The target was a bacterial DUF3343 domain-containing protein.

Target sequence: MPAATDRPAPTGSLLLLFETTHAAMEAEEQIINSGFWCDVVPRPPEVAAALCGLAIEINTADREDVSGILAKAGIEFEPYPRKGEGDA

Starting minibinder sequence: RRVIFEYEVEVFGKGGRKEFIRKYKRLERLSRKLRRIYRILNRPYSVELTADFFGRITLRIYENN

This is the structural model for those sequences.
């Protein structure tokens, strides 16, 4: 399978930051159960340290749908645009 | 060592075995990711995943001395 033409890394990925690790873990479950892609990743080093140091990465295109899912579940989060090369 | 975070889920009732396996596998995958994250961040944290006879799954994060 040609890796270069398959599924490049998501363009415009978005991080979700949570006040607690519990919220992040519940959010991951809700997002996966709703059929969306997400991944558990380290919080960016420029963000203030959280107790357990994790964030959830999603596709930016899914932002509205994921936000709705988490709002229904009562899970608060802070969207954090992924810092990438050339990001202004 | 000191417990700095505890996350617990309980799985009871009809279909509980299938749901238990699914949640345990999810938390096991998460535990592996957390261990990698703490290694990358050079934090002295250990992750423990346990399950009891009653269908309670507990993920604990410890701060090592």

All structures and effects on binding described here are a prediction model's plausible guesses, and none was measured.

The first mutant combined L30F, K33S and Y38I in the binder's helix. Leu30 had rested against the target's Met25 and Val40, Lys33 had formed a salt bridge with Asp39 and touched Val40, and Tyr38 had hydrogen-bonded to the backbone of Cys52. The mutant underperformed the starting design in silico. The model could not place it reliably, and no single mutation could be blamed.

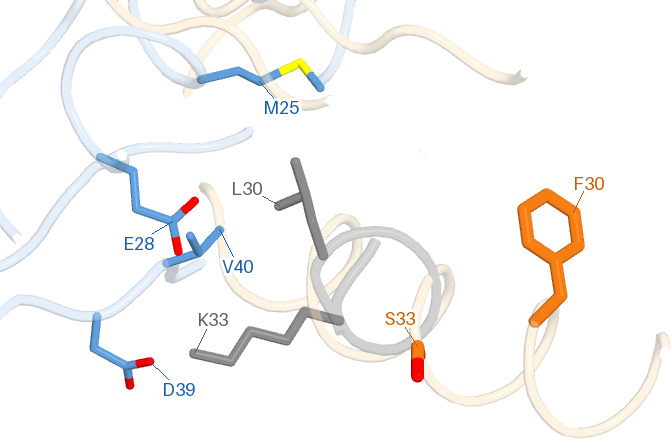
K33S and L30F near target Met25, Asp39 and Val40, with old side chains in gray, new ones in orange and target residues in blue. Throughout, dashed lines are the polar contacts of just the one model drawn; the text follows the consensus of the predictions, so the two can differ.

Y38Q and L41A, again made on the starting design, replaced the tyrosine lying against target Cys52 and a helix leucine that grazed target Gly53. Predicted binding was weaker. No dependable pose emerged, perhaps because both mutations took nonpolar surface from the same end of the helix.

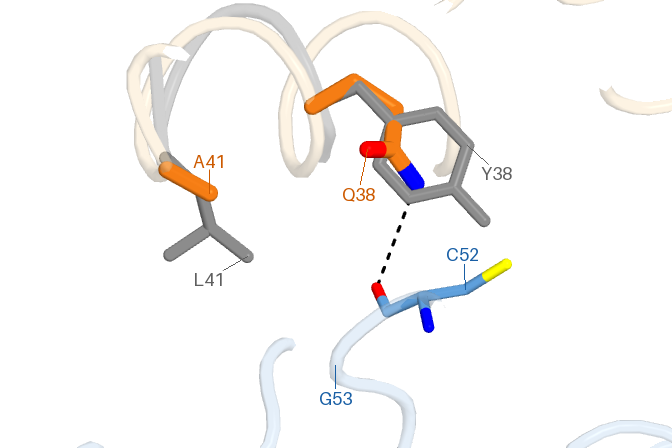
Y38Q and L41A beside target Cys52 and Gly53.

Next came K33E, Y38R and I61Q. Lys33 had paired with target Asp39, Tyr38 had bonded to target Cys52, and Ile61, on the third strand, had brushed that cysteine. By the model, this mutant was less likely to bind. Its placement was uncertain; a glutamate facing Asp39 would probably be repelled, but that mutation was not tested alone.

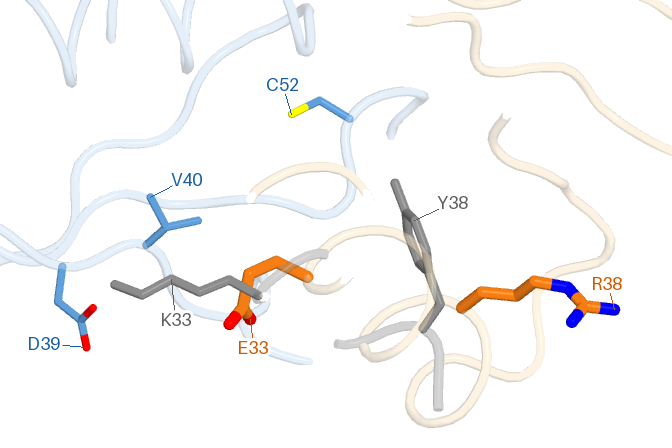
K33E and Y38R with target Asp39, Val40 and Cys52.

K23P replaced a helix lysine that formed a salt bridge with target Glu29. The mutation was computed to be unfavorable, so the starting design stayed. The model found no convincing complex. Proline lacks the backbone NH that a helix uses for hydrogen bonding, so it may have disturbed the fold.

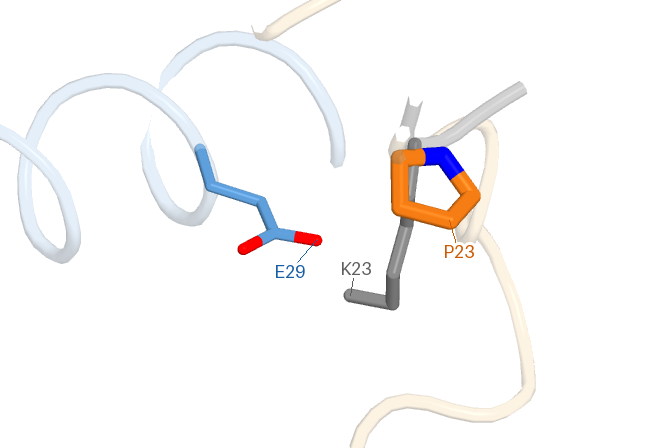
K23P beside target Glu29.

Y7R changed a tyrosine on the binder's first strand that lay against target His22 and Met25. Predicted binding was far stronger, and this became the best design so far. Arg7 hydrogen-bonded to the backbone of Met25 and lay along target Glu29, forming a salt bridge, while binder Lys23 lost its own bridge to that glutamate. Arginine's long, positive side chain probably suited this acidic target helix. Elsewhere, binder Leu34 gained contact with Met25, and binder Ile37 and Tyr38 with target Leu54.

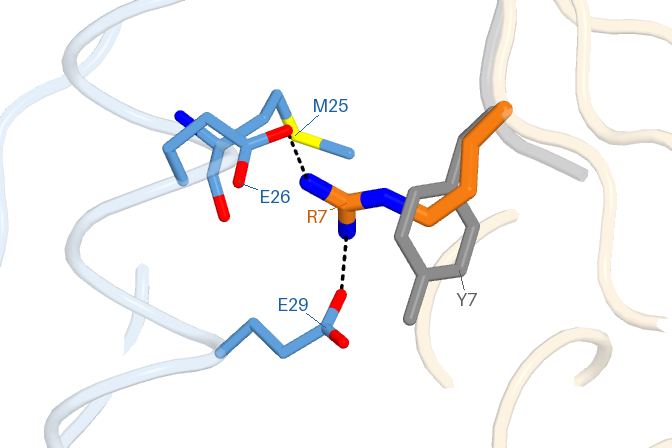
Y7R with target Met25, Glu26 and Glu29.

With Arg7 carried forward, L34T and L59I were tried together. Leu34 in the helix had sat against target Met25 and Leu54, whereas Leu59 on the third strand only just reached Met25. The mutant was far inferior by the score. It had no reliable pose. Putting a small, polar threonine into a hydrophobic contact seemed the likelier cause, though the two mutations were not separated.

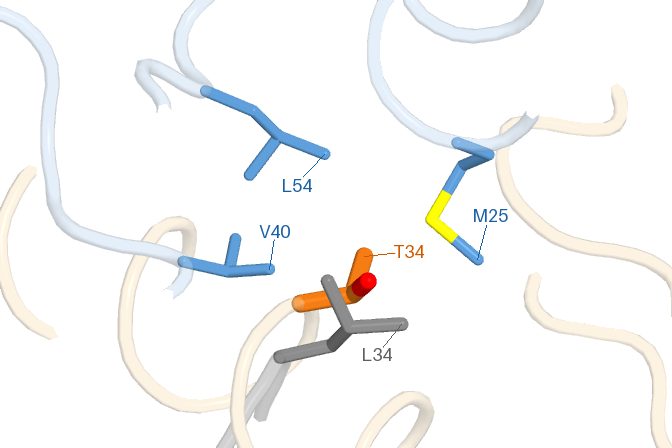
L34T among target Met25, Val40 and Leu54.

G16A added a methyl group to a binder loop residue that had no lasting contact with the target. Predicted binding was essentially unchanged, and glycine was retained. Alanine made no lasting contact either, and the loop apparently tolerated it.

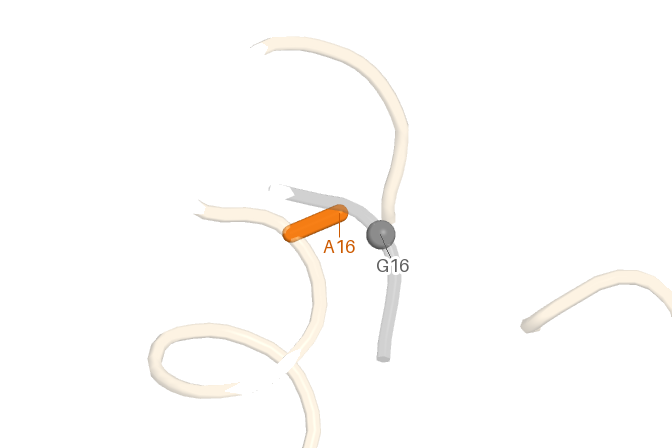
G16A, with no target residue near enough to show.

F5Y added a hydroxyl to a first-strand ring that rested on target His22 and Met25. This mutant outperformed the best design so far in silico and replaced it. Tyr5 kept both contacts and reached target Glu26, while binder Ile61 settled against Met25. A ring with a polar tip may have suited this boundary between nonpolar and acidic surface.

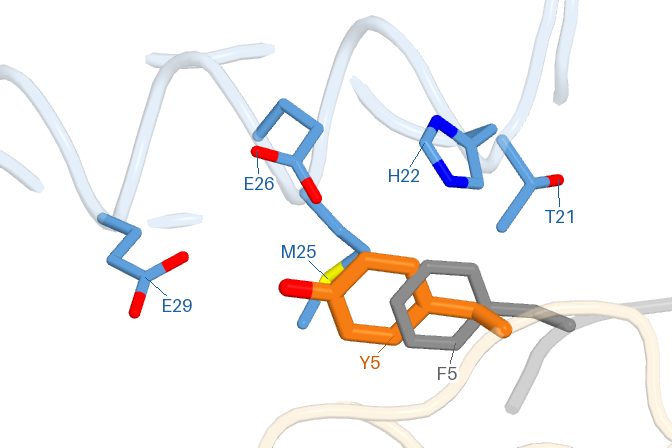
F5Y with target His22, Met25, Glu26 and Glu29.

Y5K and Y38V then exchanged two binder tyrosines, the first touching target His22, Met25 and Glu26, the second touching target Leu54. The pair was computed to be strongly unfavorable. The model could not settle on a complex, plausibly because neither flexible lysine nor short valine offered the broad packing surface of a ring.

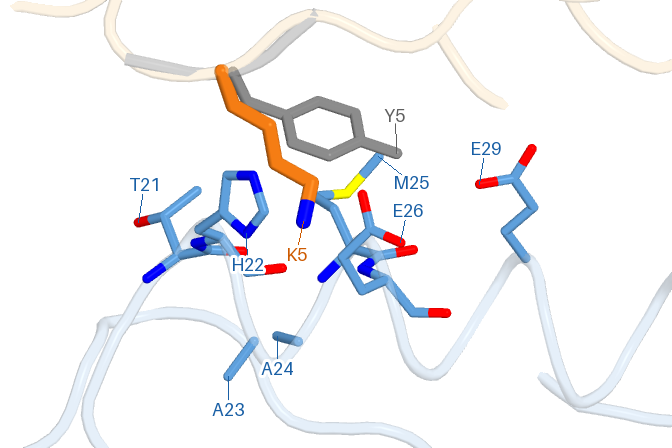
Y5K beside the target helix, including His22, Met25 and Glu26.

The next mutant carried K23E and R43I. Binder Lys23 no longer had a steady partner on the target, and binder Arg43, in a loop, sat near the target's own Arg43. The model rated the mutant more likely to bind, and both mutations were kept. Glu23 made no steady contact, and Ile43 lightly touched target Gly53. Relief of repulsion between the arginines was a reasonable explanation, although K23E may have contributed.

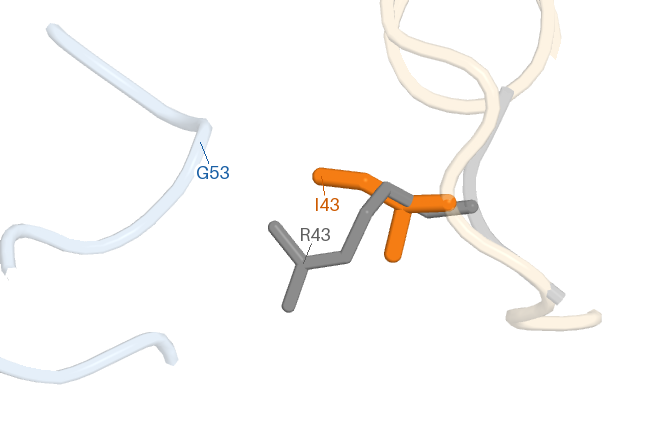
R43I next to target Gly53.

R7Y restored the original tyrosine in place of an arginine that by now bridged to both Glu28 and Glu29 of the target and bonded to its Met25 backbone. The mutant underperformed by a wide margin in silico. Tyr7 still leaned on Glu29 but made none of those polar interactions, suggesting that merely filling the space was not enough.

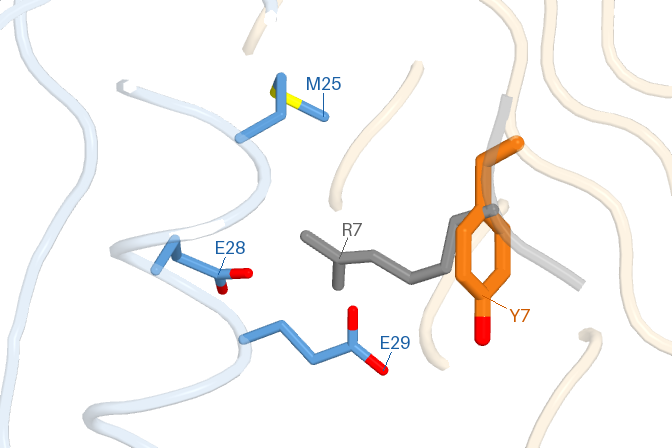
R7Y with target Met25, Glu28 and Glu29.

K33F put an aromatic ring where the binder's lysine had paired with target Asp39 and touched Val40. Predicted binding was much weaker. Phe33 lay against target Val40, Val41 and Pro42, and binder Tyr5 gained a hydrogen bond to target Glu29. The added contacts apparently could not make up for the lost salt bridge to Asp39.

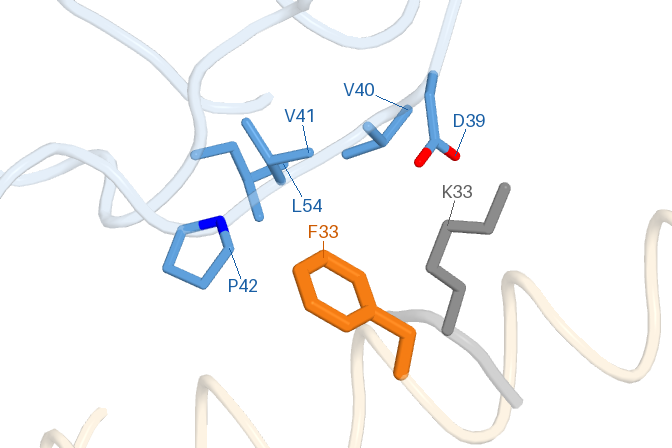
K33F along target Asp39, Val40, Val41 and Pro42.

L34P altered the helix leucine that contacted target Met25 and Leu54. By the model, the mutant was far less likely to bind. It could not be placed with confidence. Proline probably both distorted the helix and removed hydrophobic packing, consistent with the earlier mutant that had threonine here.

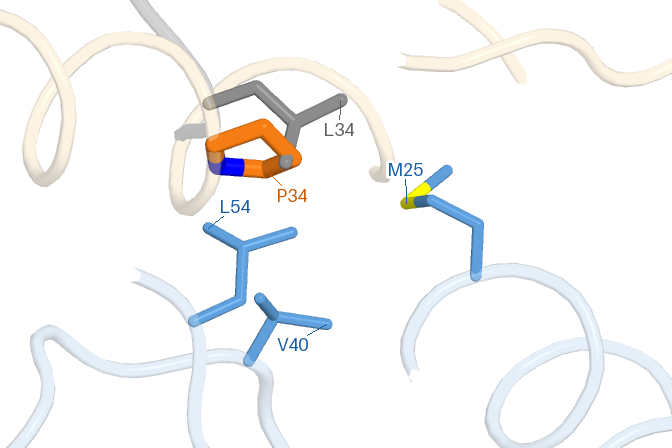
L34P with target Met25, Val40 and Leu54.

Y5F removed the hydroxyl from the binder tyrosine lying on target His22, Met25 and Glu26. The result was markedly inferior by the score, so Tyr5 stayed. Phe5 touched target Thr21, His22 and Met25 but not Glu26, and binder Ile61 lost its contact with Met25. The hydroxyl may have influenced how the binder's sheet sat on the target.

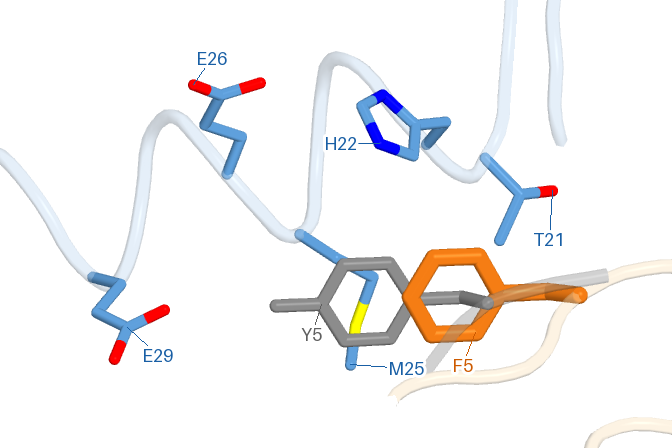
Y5F near target Thr21, His22, Met25 and Glu26.

E8V, E19R and Y38F came together. Glu8 on the first strand and Glu19 in the helix had no persistent target contacts, while Tyr38 rested on target Leu54. The combination was computed to be favorable and became the best design so far. Phe38 stayed on Leu54, Val8 and Arg19 made no persistent contacts, and binder Tyr45 gained one with target Thr21. A less polar ring may have suited Leu54, or removing two negative charges and adding a positive one may have helped against an acidic target.

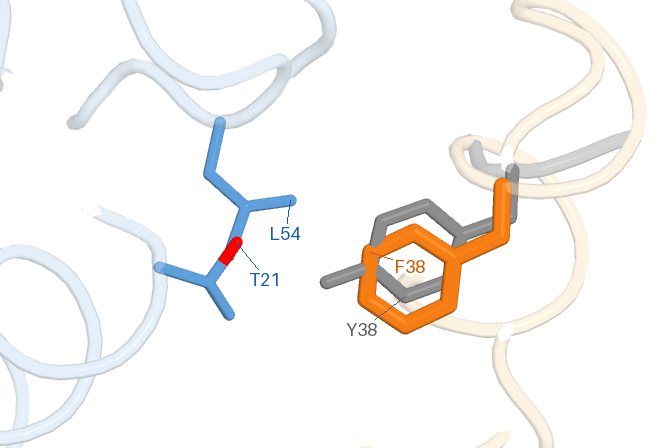
Y38F with target Thr21 and Leu54.

Y5F was then tried on this new background, where Tyr5 contacted target His22 and Met25. Predicted binding again became much weaker. This time Phe5 kept both contacts and added target Glu26, so touching Glu26 could not account for tyrosine's advantage. The preference for the hydroxyl was consistent, but the contacts did not explain it.

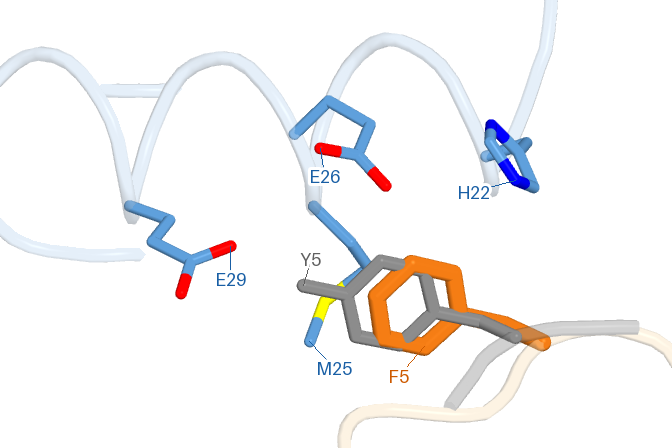
Y5F beside target His22, Met25, Glu26 and Glu29.

F38M swapped the binder ring on target Leu54 for a flexible nonpolar chain. The two designs were about level by the score, and Phe38 was retained. Met38 only skimmed Leu54, which suggested that close aromatic packing was not essential here.

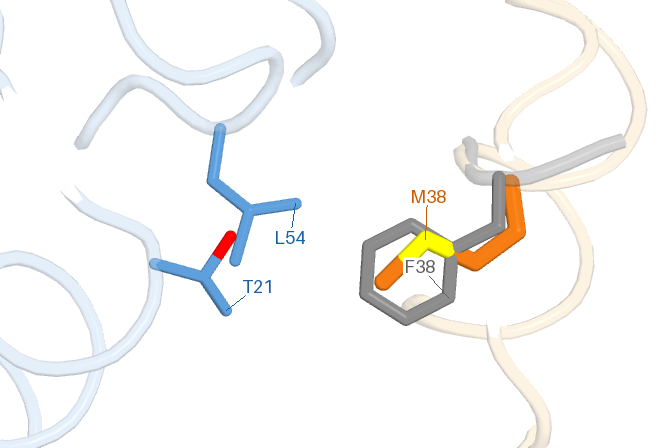
F38M near target Thr21 and Leu54.

I37Y and L59V changed a helix isoleucine nestled among target Val40, Val41, Pro42 and Leu54, and a strand leucine that grazed target Met25. The mutant underperformed in silico. Tyr37 kept the isoleucine's partners and added a hydrogen bond to the Val40 backbone, binder Tyr5 bonded to target Glu29, and Val59 lost touch with the target. The new bonds did not explain the outcome; the larger ring may have fitted awkwardly, or valine may have loosened the binder's core.

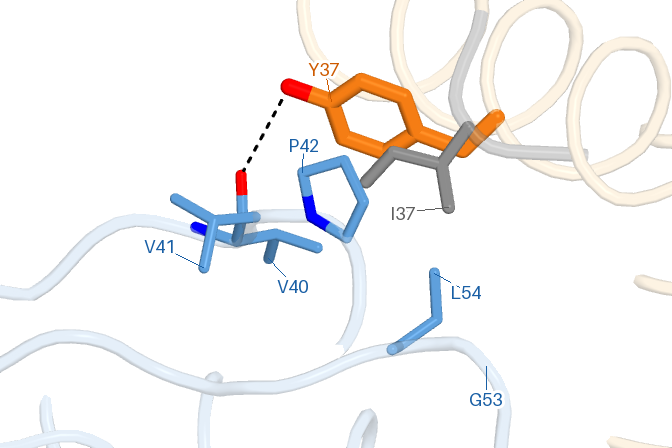
I37Y among target Val40, Val41, Pro42 and Leu54.

R7K substituted another positive residue for the arginine that engaged target Glu28, Glu29 and the Met25 backbone. It was computed to be highly unfavorable. Lys7 kept the salt bridge with Glu29 but lost both the bridge to Glu28 and the backbone hydrogen bond. Charge alone thus seemed insufficient: arginine's broad guanidinium group can serve several partners at once more readily than lysine's single amino group.

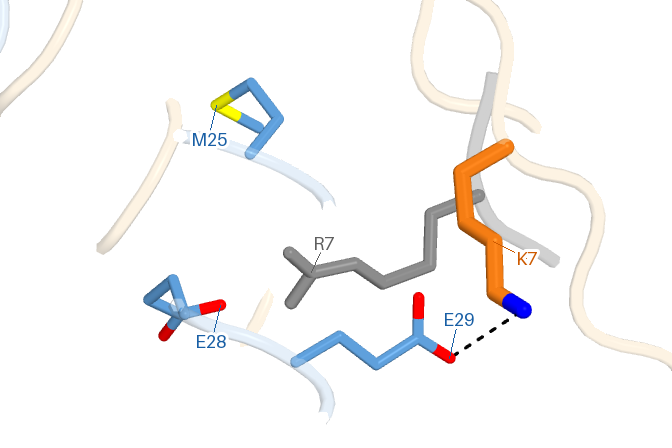
R7K with target Met25, Glu28 and Glu29.

The best design overall carried F5Y, Y7R, E8V, E19R, K23E, Y38F and R43I. It was far superior to the starting design by the score, and its interface was predicted with confidence.

Final sequence: RRVIYERVVEVFGKGGRKRFIREYKRLERLSRKLRRIFRILNIPYSVELTADFFGRITLRIYENN

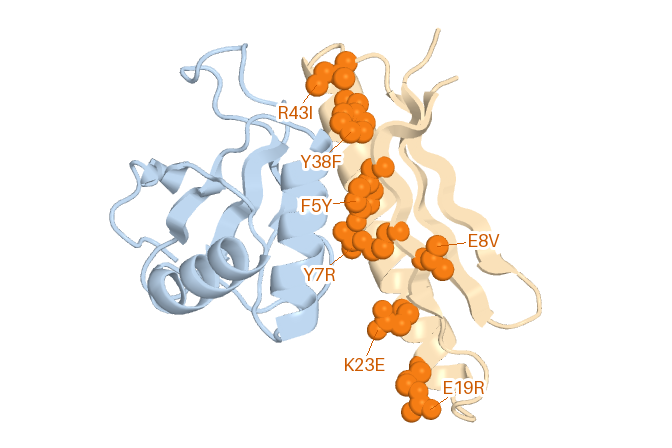
The whole final complex, with the target in pale blue, the binder in pale orange and side chains that differ from the start as orange spheres.

Against the target's acidic helix, the predictions favored arginine at binder position 7, reaching Glu28, Glu29 and the Met25 backbone, and tyrosine at position 5, lying on His22 and Met25. Even their close relatives, lysine and phenylalanine respectively, were poor substitutes. On the binder's helix, the predictions favored lysine at 33 opposite target Asp39, beside a nonpolar face of Leu30, Leu34 and Ile37 covering target Met25, Val40 through Pro42, and Leu54. Position 38 accepted phenylalanine or methionine about equally.

The predictions argued against proline in the binder's helix and against trading the salt bridges at positions 7 and 33 for aromatic packing. More tentatively, since these mutations came in groups, they also disfavored a small polar residue at 34, a bulky ring at 37, strongly polar or beta-branched residues at 38, and a positive charge at binder position 43 near the target's Arg43.